Q: A glutamate sits among the small, nonpolar residues of a helix on our target, a GAF domain-containing protein from Rhodobacterales. The binder is a nanobody, and both chains are numbered sequentially.

Target: MTASRALPNLLPELAAVADIQALTALRYVGDRAERIYSSHAEIFAGSDYKQFAEAPTMRRVRDSGAPVVTEGAEALQAGFPDAQSILELGADAIVNLPVRAQDGAVVGQVNLMGRAGTFDTARLRTLQAVADSFSCCFQRADTKKGAPCD

Starting nanobody: QVQLVESGGGLAQAGGSLRLSCAASGRTSSIYAMAWFRQPPGKEREFVAAGSLRTGNTYYADSVKGRFTISRDNAKNTVYLQMNSLKPEDTAVYYCAAIVDLGGSPGRLDRYWGQGTQVTVSS

The two are predicted to dock like this:
């Protein structure tokens, strides 16, 4: 029996790899990204959409297909509009992790928030494998409601 | 490579308790996490609880927080789910899962599943 992959299962699998304090997931749709999951929806209020034109880190993730790690309160404040909310959760690092389909296309990203030092090279490799294994959840319109994407 | 066998399911009354066990055998050294999922009648399989073998951290679905506890006996390669304050909506087939990192570039994961154990909670 093959387990169904559903978007709410993504956080537990990632949390088994690293001590993650918050997560958001974004599906890429044309010129913007749509927030399709948040572990702390009450803290990350605001638009469910982010424009690539206004998000240099998001463009970097999409264009490179590689994670971007930002560590330290000063770096977060310089790079992320919601840095204060992240810091108030007790996190001082974020990784913007691409979700890559089997053909190599970047179909979305997962933003993982934790303490500096959590996102070392070995953990990033495993986190990336987990994220990529959920790529189907980023390509279906109904995944926000927890529907399996198998 | 990894075999999982669940046990401990059965019939309980609302407010009661059950303890599920999941024994892992085979190539268990690469398992980095073990988890419990459940499939209620007519619904999709849903996450219940997970335990990291790398960090020791546990993680729970909101619907079971405070009532269910995941734990592990490392000497026996066994994970447990203690289910207290059971409700009729906890009725489901409960599945044990193990997540294995095979490494490589790109990285590969295997997910192993048990056959499931039925839990039925009557009012």
């Amino acid at each position: 029996m093959t387990a169904s992959r559903a978007l709410p299962n993504l956080l537990p699998e990632l949390a088994a790899v690293a001590d993650i304090q918050a997560l958001t997931a974004l599906r890429y749709v044309g010129d913007r990204a749509e927030r399709i999951y948040s572990s702390h929806a009450e803290i990350f209020a605001g638009s469910d959409y982010k424009q690539f034109a206004e998000a240099p880190t998001m463009r970097r993730v999409r264009d490179s297909g590689a994670p971007v790690v930002t560590e330290g309160a000063e770096a977060l404040q310089a790079g992320f509009p919601d840095a204060q909310s992240i810091l108030e959760l007790g996190a001082d690092a974020i990784v913007n992790l691409p979700v890559r389909a089997q053909d190599g296309a970047v179909v979305g990203q997962v933003n993982l928030m934790g303490r500096a030092g959590t996102f070392d090279t070995a953990r990033l490799r495993t986190l990336q494998a987990v994220a990529d294994s959920f790529s189907c959840c980023f390509q279906r319109a109904d995944t926000k409601k927890g529907a399996p994407c198998d | 490579q990894v075999q999982l066998v669940e046990s401990g399911g059965g019939l309980a009354q609302a407010g009661g308790s059950l303890r599920l066990s999941c024994a892992a055998s085979g190539r268990t050294s690469s398992i980095y996490a073990m988890a419990w999922f459940r499939q209620p009648p007519g619904k999709e399989r849903e996450f219940v609880a997970a335990g990291s073998l790398r960090t020791g951290n546990t993680y729970y679905a909101d619907s079971v927080k405070g009532r269910f506890t995941i734990s592990r006996d490392n000497a026996k390669n066994t994970v447990y789910l203690q289910m207290n304050s059971l409700k009729p909506e906890d009725t489901a087939v409960y599945y044990c899962a193990a997540i294995v990192d095979l490494g490589g570039s790109p990285g590969r994961l295997d997910r192993y599943w048990g056959q499931g154990t039925q839990v039925t909670v009557s009012s």

How does the binder meet that glutamate?

A: Binder R111 forms a salt bridge with it, target E13, and binder I99 rests against it. Structures and binding outcomes here are all predictions, with no measured affinities behind them. Each design mutates the current lead, initially this starting nanobody.

Q: If we introduce Y32F and I99R, should we expect the binder to improve?

A: No, expect a large decline. In CDR1, Y32 lies against target A16, V17 and T126, while I99 belongs to CDR3. With both mutations, no reliable complex emerges. Arginine might seem a natural partner for target E13, but its length and charge may not fit here.

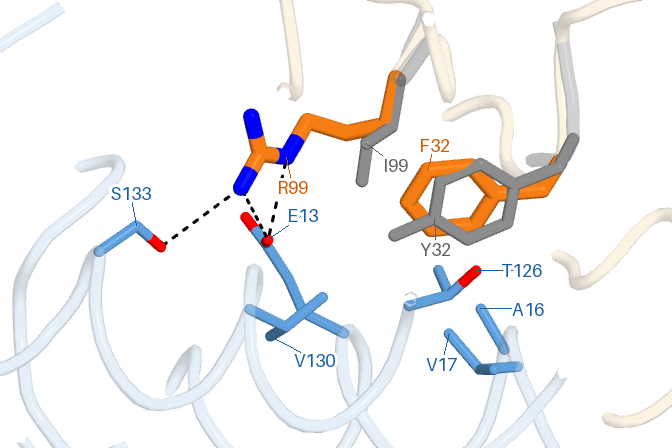
Y32F and I99R near target E13, A16 and V17, with old side chains gray, new ones orange and target residues blue. Dashes in these pictures mark polar contacts in a single prediction; only those that persist from model to model count as bonds in the text.

Q: Is Y32F with D101E likely to hurt the interaction?

A: No, it probably stays the same, so the lead stands. F32 loses target A16 but keeps V17 and T126. In CDR3, the longer E101 preserves the hydrogen bond to target T126 and also leans on it. That makes I99R the likelier culprit in the previous design.

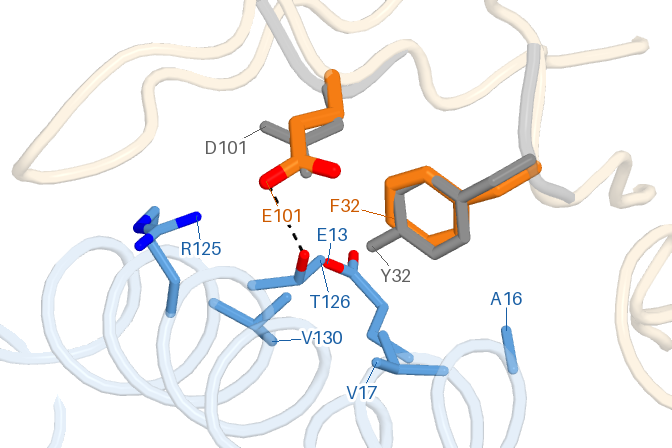
Y32F and D101E near target V17 and T126.

Q: If the binder carries G107S and L109V, does binding get stronger?

A: Yes, it is predicted to strengthen, and this becomes the current lead. In CDR3, G107 only grazes target A129, whereas serine reaches R125. The smaller V109 keeps leucine's nonpolar contacts with target A129 and V130. Either mutation could supply the gain.

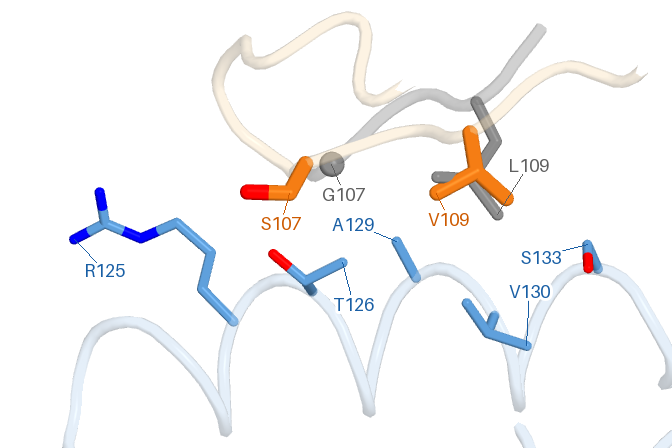
G107S and L109V near target R125, A129 and V130.

Q: Should we expect Y32N and S107D to improve on that?

A: No, expect a steep decline, with no dependable binding arrangement. Aspartate could in principle pair with target R125, but asparagine replaces a broad ring with a small polar group beside target A16 and V17. Losing that cover may be the problem.

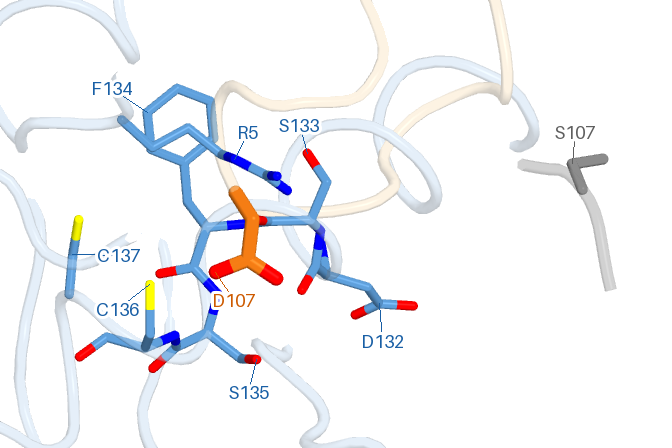
S107D overlaid on the earlier design's pose, with target R5, D132 and S133.

Q: Are Y32V and S107E likely to hurt?

A: Yes, they likely weaken binding. E107 gains a salt bridge to target R125 and touches A129, but V32 merely brushes T126. Binder A33 and A50 now meet target A16, while binder S52 loses its hydrogen bond there. The new charge pair apparently cannot offset the missing ring and shifted contacts.

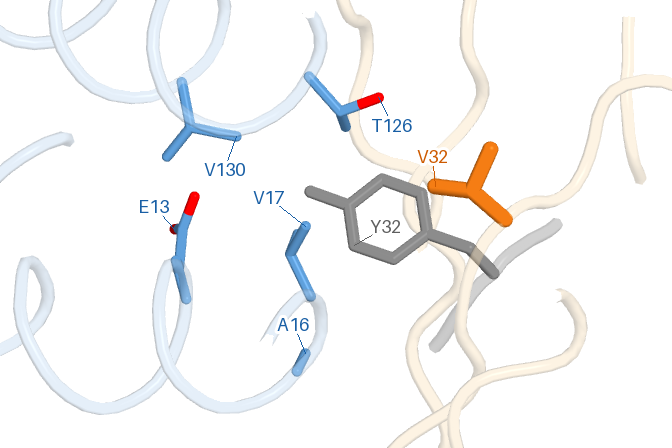
Y32V near target A16, V17 and T126.

Q: With A33R and I99M, would binding get stronger?

A: No, it is predicted to weaken sharply, and the binder finds no convincing placement. A33, in CDR1, sits just within reach of target A16, where arginine may be too bulky. Methionine also changes the shape beside target E13, so blame cannot be assigned.

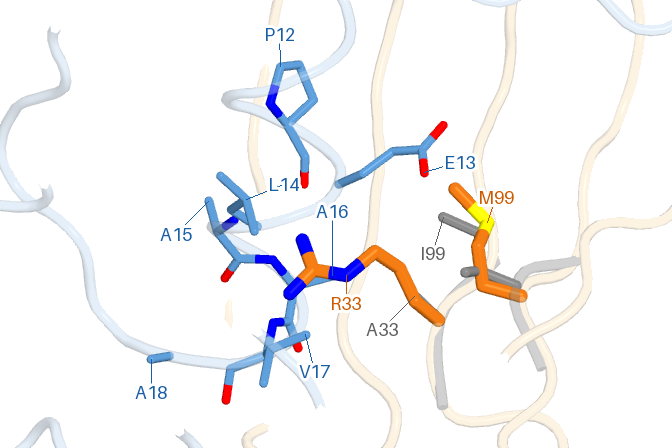
A33R and I99M overlaid on the earlier design's pose, near target E13 and A16.

Q: If we introduce S52E and R54L in CDR2, should we expect an improvement?

A: No, expect a large decline and an unresolved complex. In the lead, S52 hydrogen-bonds to the backbone of target A16, and R54 to target T126. Leucine's side chain cannot hydrogen-bond, and glutamate may crowd the spot that serine fills.

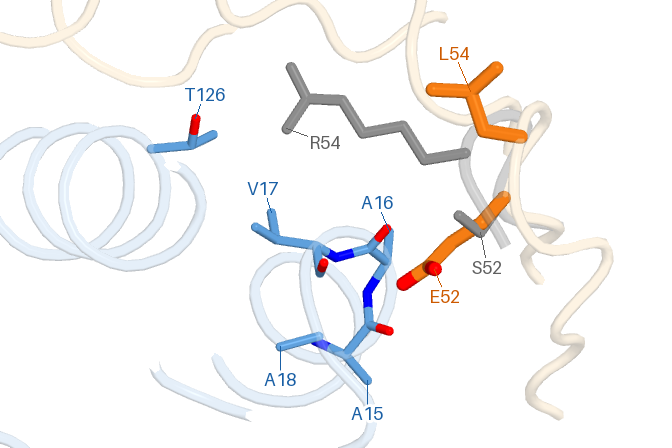
S52E and R54L overlaid on the earlier design's pose, near target A16 and T126.

Q: Is R111Y likely to hurt the interaction?

A: Yes, it likely hurts badly. R111, in CDR3, pairs with target E13 and hydrogen-bonds to S133, despite lying near the positive R5. This mutation alone leaves no trustworthy model of the complex, suggesting that those polar bonds outweigh any repulsion from target R5.

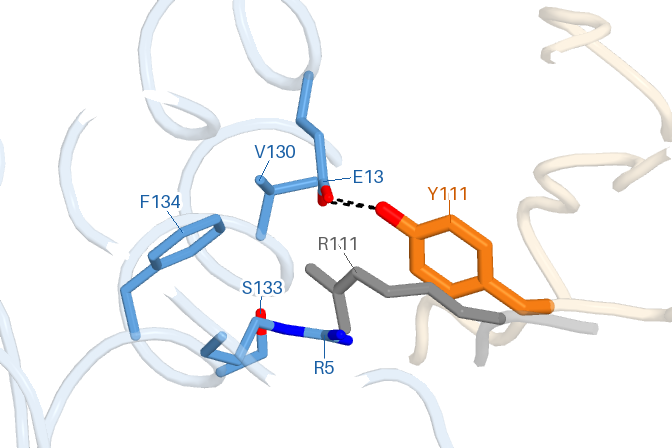
R111Y near target R5, E13 and S133.

Q: If the binder carries Y32M and I99P, does it bind more strongly?

A: No, predicted binding is much weaker, without a settled orientation. Methionine lacks the flat ring that covers target V17 and T126. Proline, beside target E13, removes a backbone hydrogen-bond donor and could distort the base of CDR3.

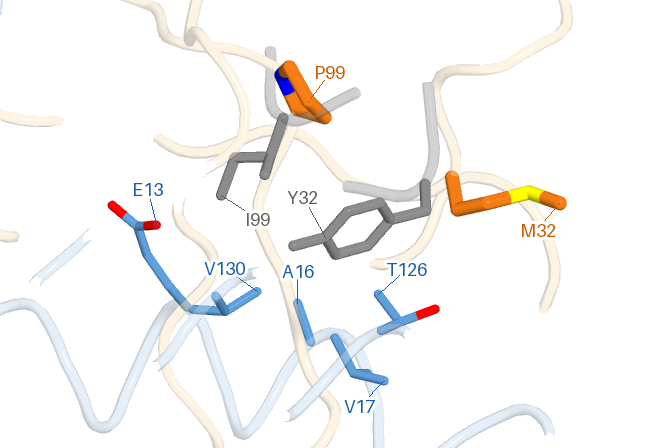
Y32M and I99P overlaid on the earlier design's pose, near target E13 and V17.

Q: Should we expect an improvement from R54N and S107G?

A: No, expect a major decline, with the docking left uncertain. Asparagine may be too short for R54's bond to target T126, and glycine gives up the side chain touching R125. The starting nanobody docks with G107, so suspicion falls on R54N or the combination.

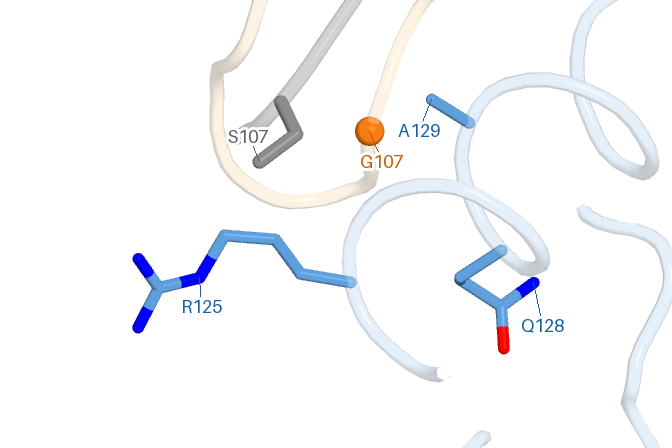
S107G overlaid on the earlier design's pose, near target R125 and A129.

Q: Are I99R and S107I likely to hurt?

A: Yes, they likely hurt severely, and no clear binding mode remains. Isoleucine puts a greasy branch where serine meets target R125. Both designs containing I99R fare poorly, which suggests that being near target E13 does not make position 99 a home for arginine.

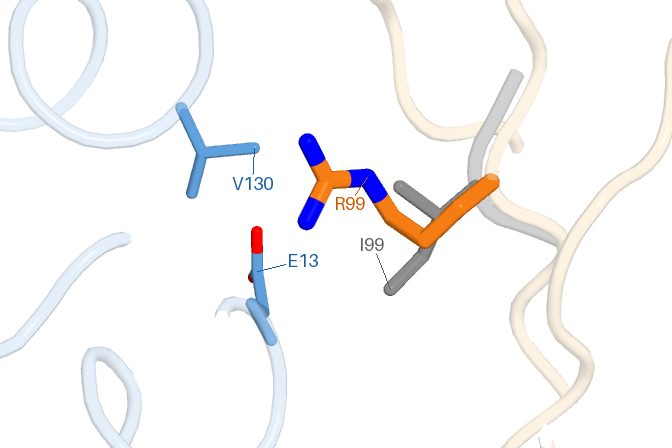
I99R overlaid on the earlier design's pose, near target E13 and V130.

Q: With I99L alone, would binding get stronger?

A: Yes, the prediction is stronger binding, making this the current lead. Leucine rests against target E13 as isoleucine does, and binder Y32 loses its contact with target A16. The contacts do not explain the gain, though moving the side chain's branch may ease the fit.

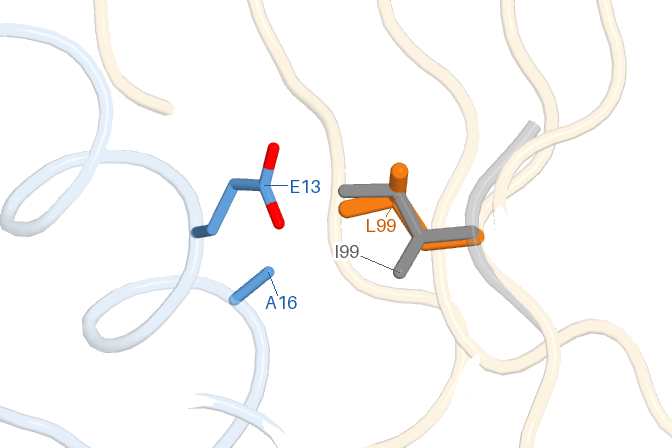
I99L near target E13 and A16.

Q: If we introduce P106R, should we expect the binder to improve?

A: No, expect a large decline. P106, in CDR3, lightly touches R100 on a target strand, and arginine makes no lasting contact. Proline may be holding the loop in shape, or the two positive charges may repel.

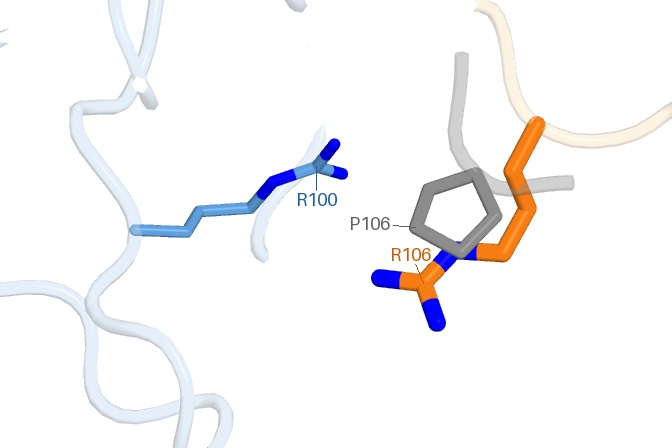
P106R near target R100.

Q: Are L99E and R111D likely to hurt the interaction?

A: Yes, they likely hurt it greatly, leaving no credible complex. They replace a nonpolar contact and a salt bridge with negative charges beside target E13, itself negative. Any attraction between D111 and target R5 seems insufficient to compensate.

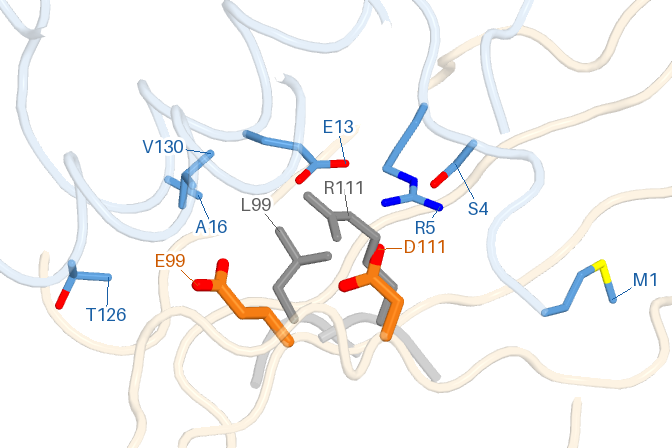
L99E and R111D overlaid on the earlier design's pose, near target R5 and E13.

Q: If the binder carries R54G and T55Y, does binding get stronger?

A: Yes, it is predicted to get stronger, and this becomes the current lead. In CDR2, T55 hardly reaches target V17, whereas tyrosine lies against R123, and binder N57 gains target A18. The hydrogen bonds from binder R54 and S52 disappear, as do framework contacts with target N9 and P148, so none is indispensable. Glycine may let the loop bring the ring into place, but the mutations are not tested separately.

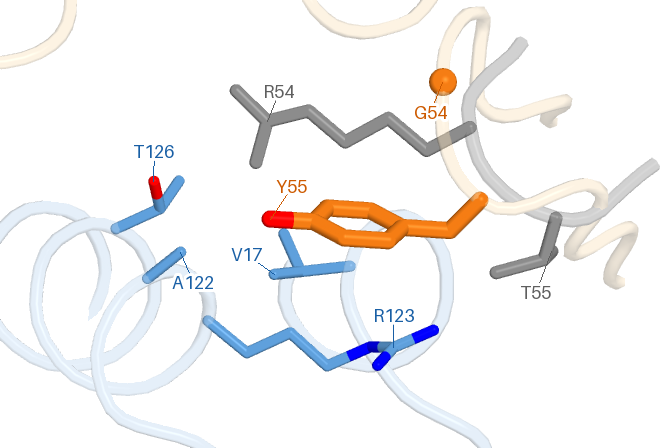
R54G and T55Y near target V17, R123 and T126.

Q: Should we expect Y55F and Y59W to improve the binder?

A: No, expect a large decline. F55 still meets target R123, and W59, also in CDR2, keeps tyrosine's contacts with target L11, P12 and A15. Binder R111 gains contact with the like-charged target R5, but the contacts hardly explain so large a drop. The lost hydroxyls or tryptophan's bulk might matter.

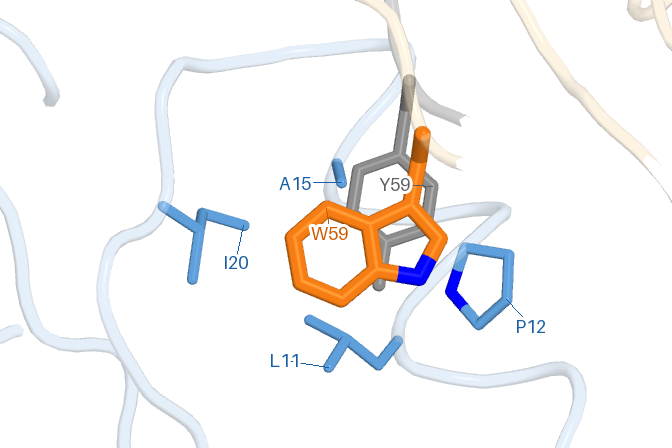
Y59W near target L11, P12 and A15.

Q: Which design is best overall?

A: The one carrying R54G, T55Y, I99L, G107S and L109V. It is predicted to bind far better than the start, with a confidently modelled interface.

Final nanobody: QVQLVESGGGLAQAGGSLRLSCAASGRTSSIYAMAWFRQPPGKEREFVAAGSLGYGNTYYADSVKGRFTISRDNAKNTVYLQMNSLKPEDTAVYYCAALVDLGGSPSRVDRYWGQGTQVTVSS

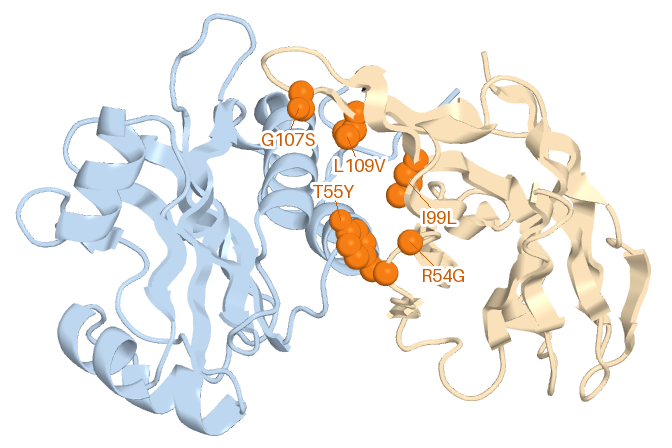
The final complex, with the target pale blue, the binder pale orange and side chains that differ from the start as orange spheres.

Q: What does this target want from a binder?

A: The predictions favor aromatic and compact nonpolar side chains over its helices, with an arginine at binder position 111 bonding to target E13 and S133. Position 32 appears to need a ring against target V17 and T126. Binder F47 and Y59 cover target P12, with Y59 extending to L11 and A15, and V109 covers target A129 and V130. Tyrosine at 55, paired with glycine at 54, reaches target R123. Leucine at 99 and serine at 107 belong to the favored combination, although neither is a steady contact in the final model.

The predictions argue against replacing binder R111 with tyrosine or P106 with arginine. With less certainty, because these mutations come in pairs, they also disfavor charge or proline at 99, nonaromatic residues at 32, long charged side chains at 33 or 52, and exchanging the tyrosines at 55 and 59 for other rings.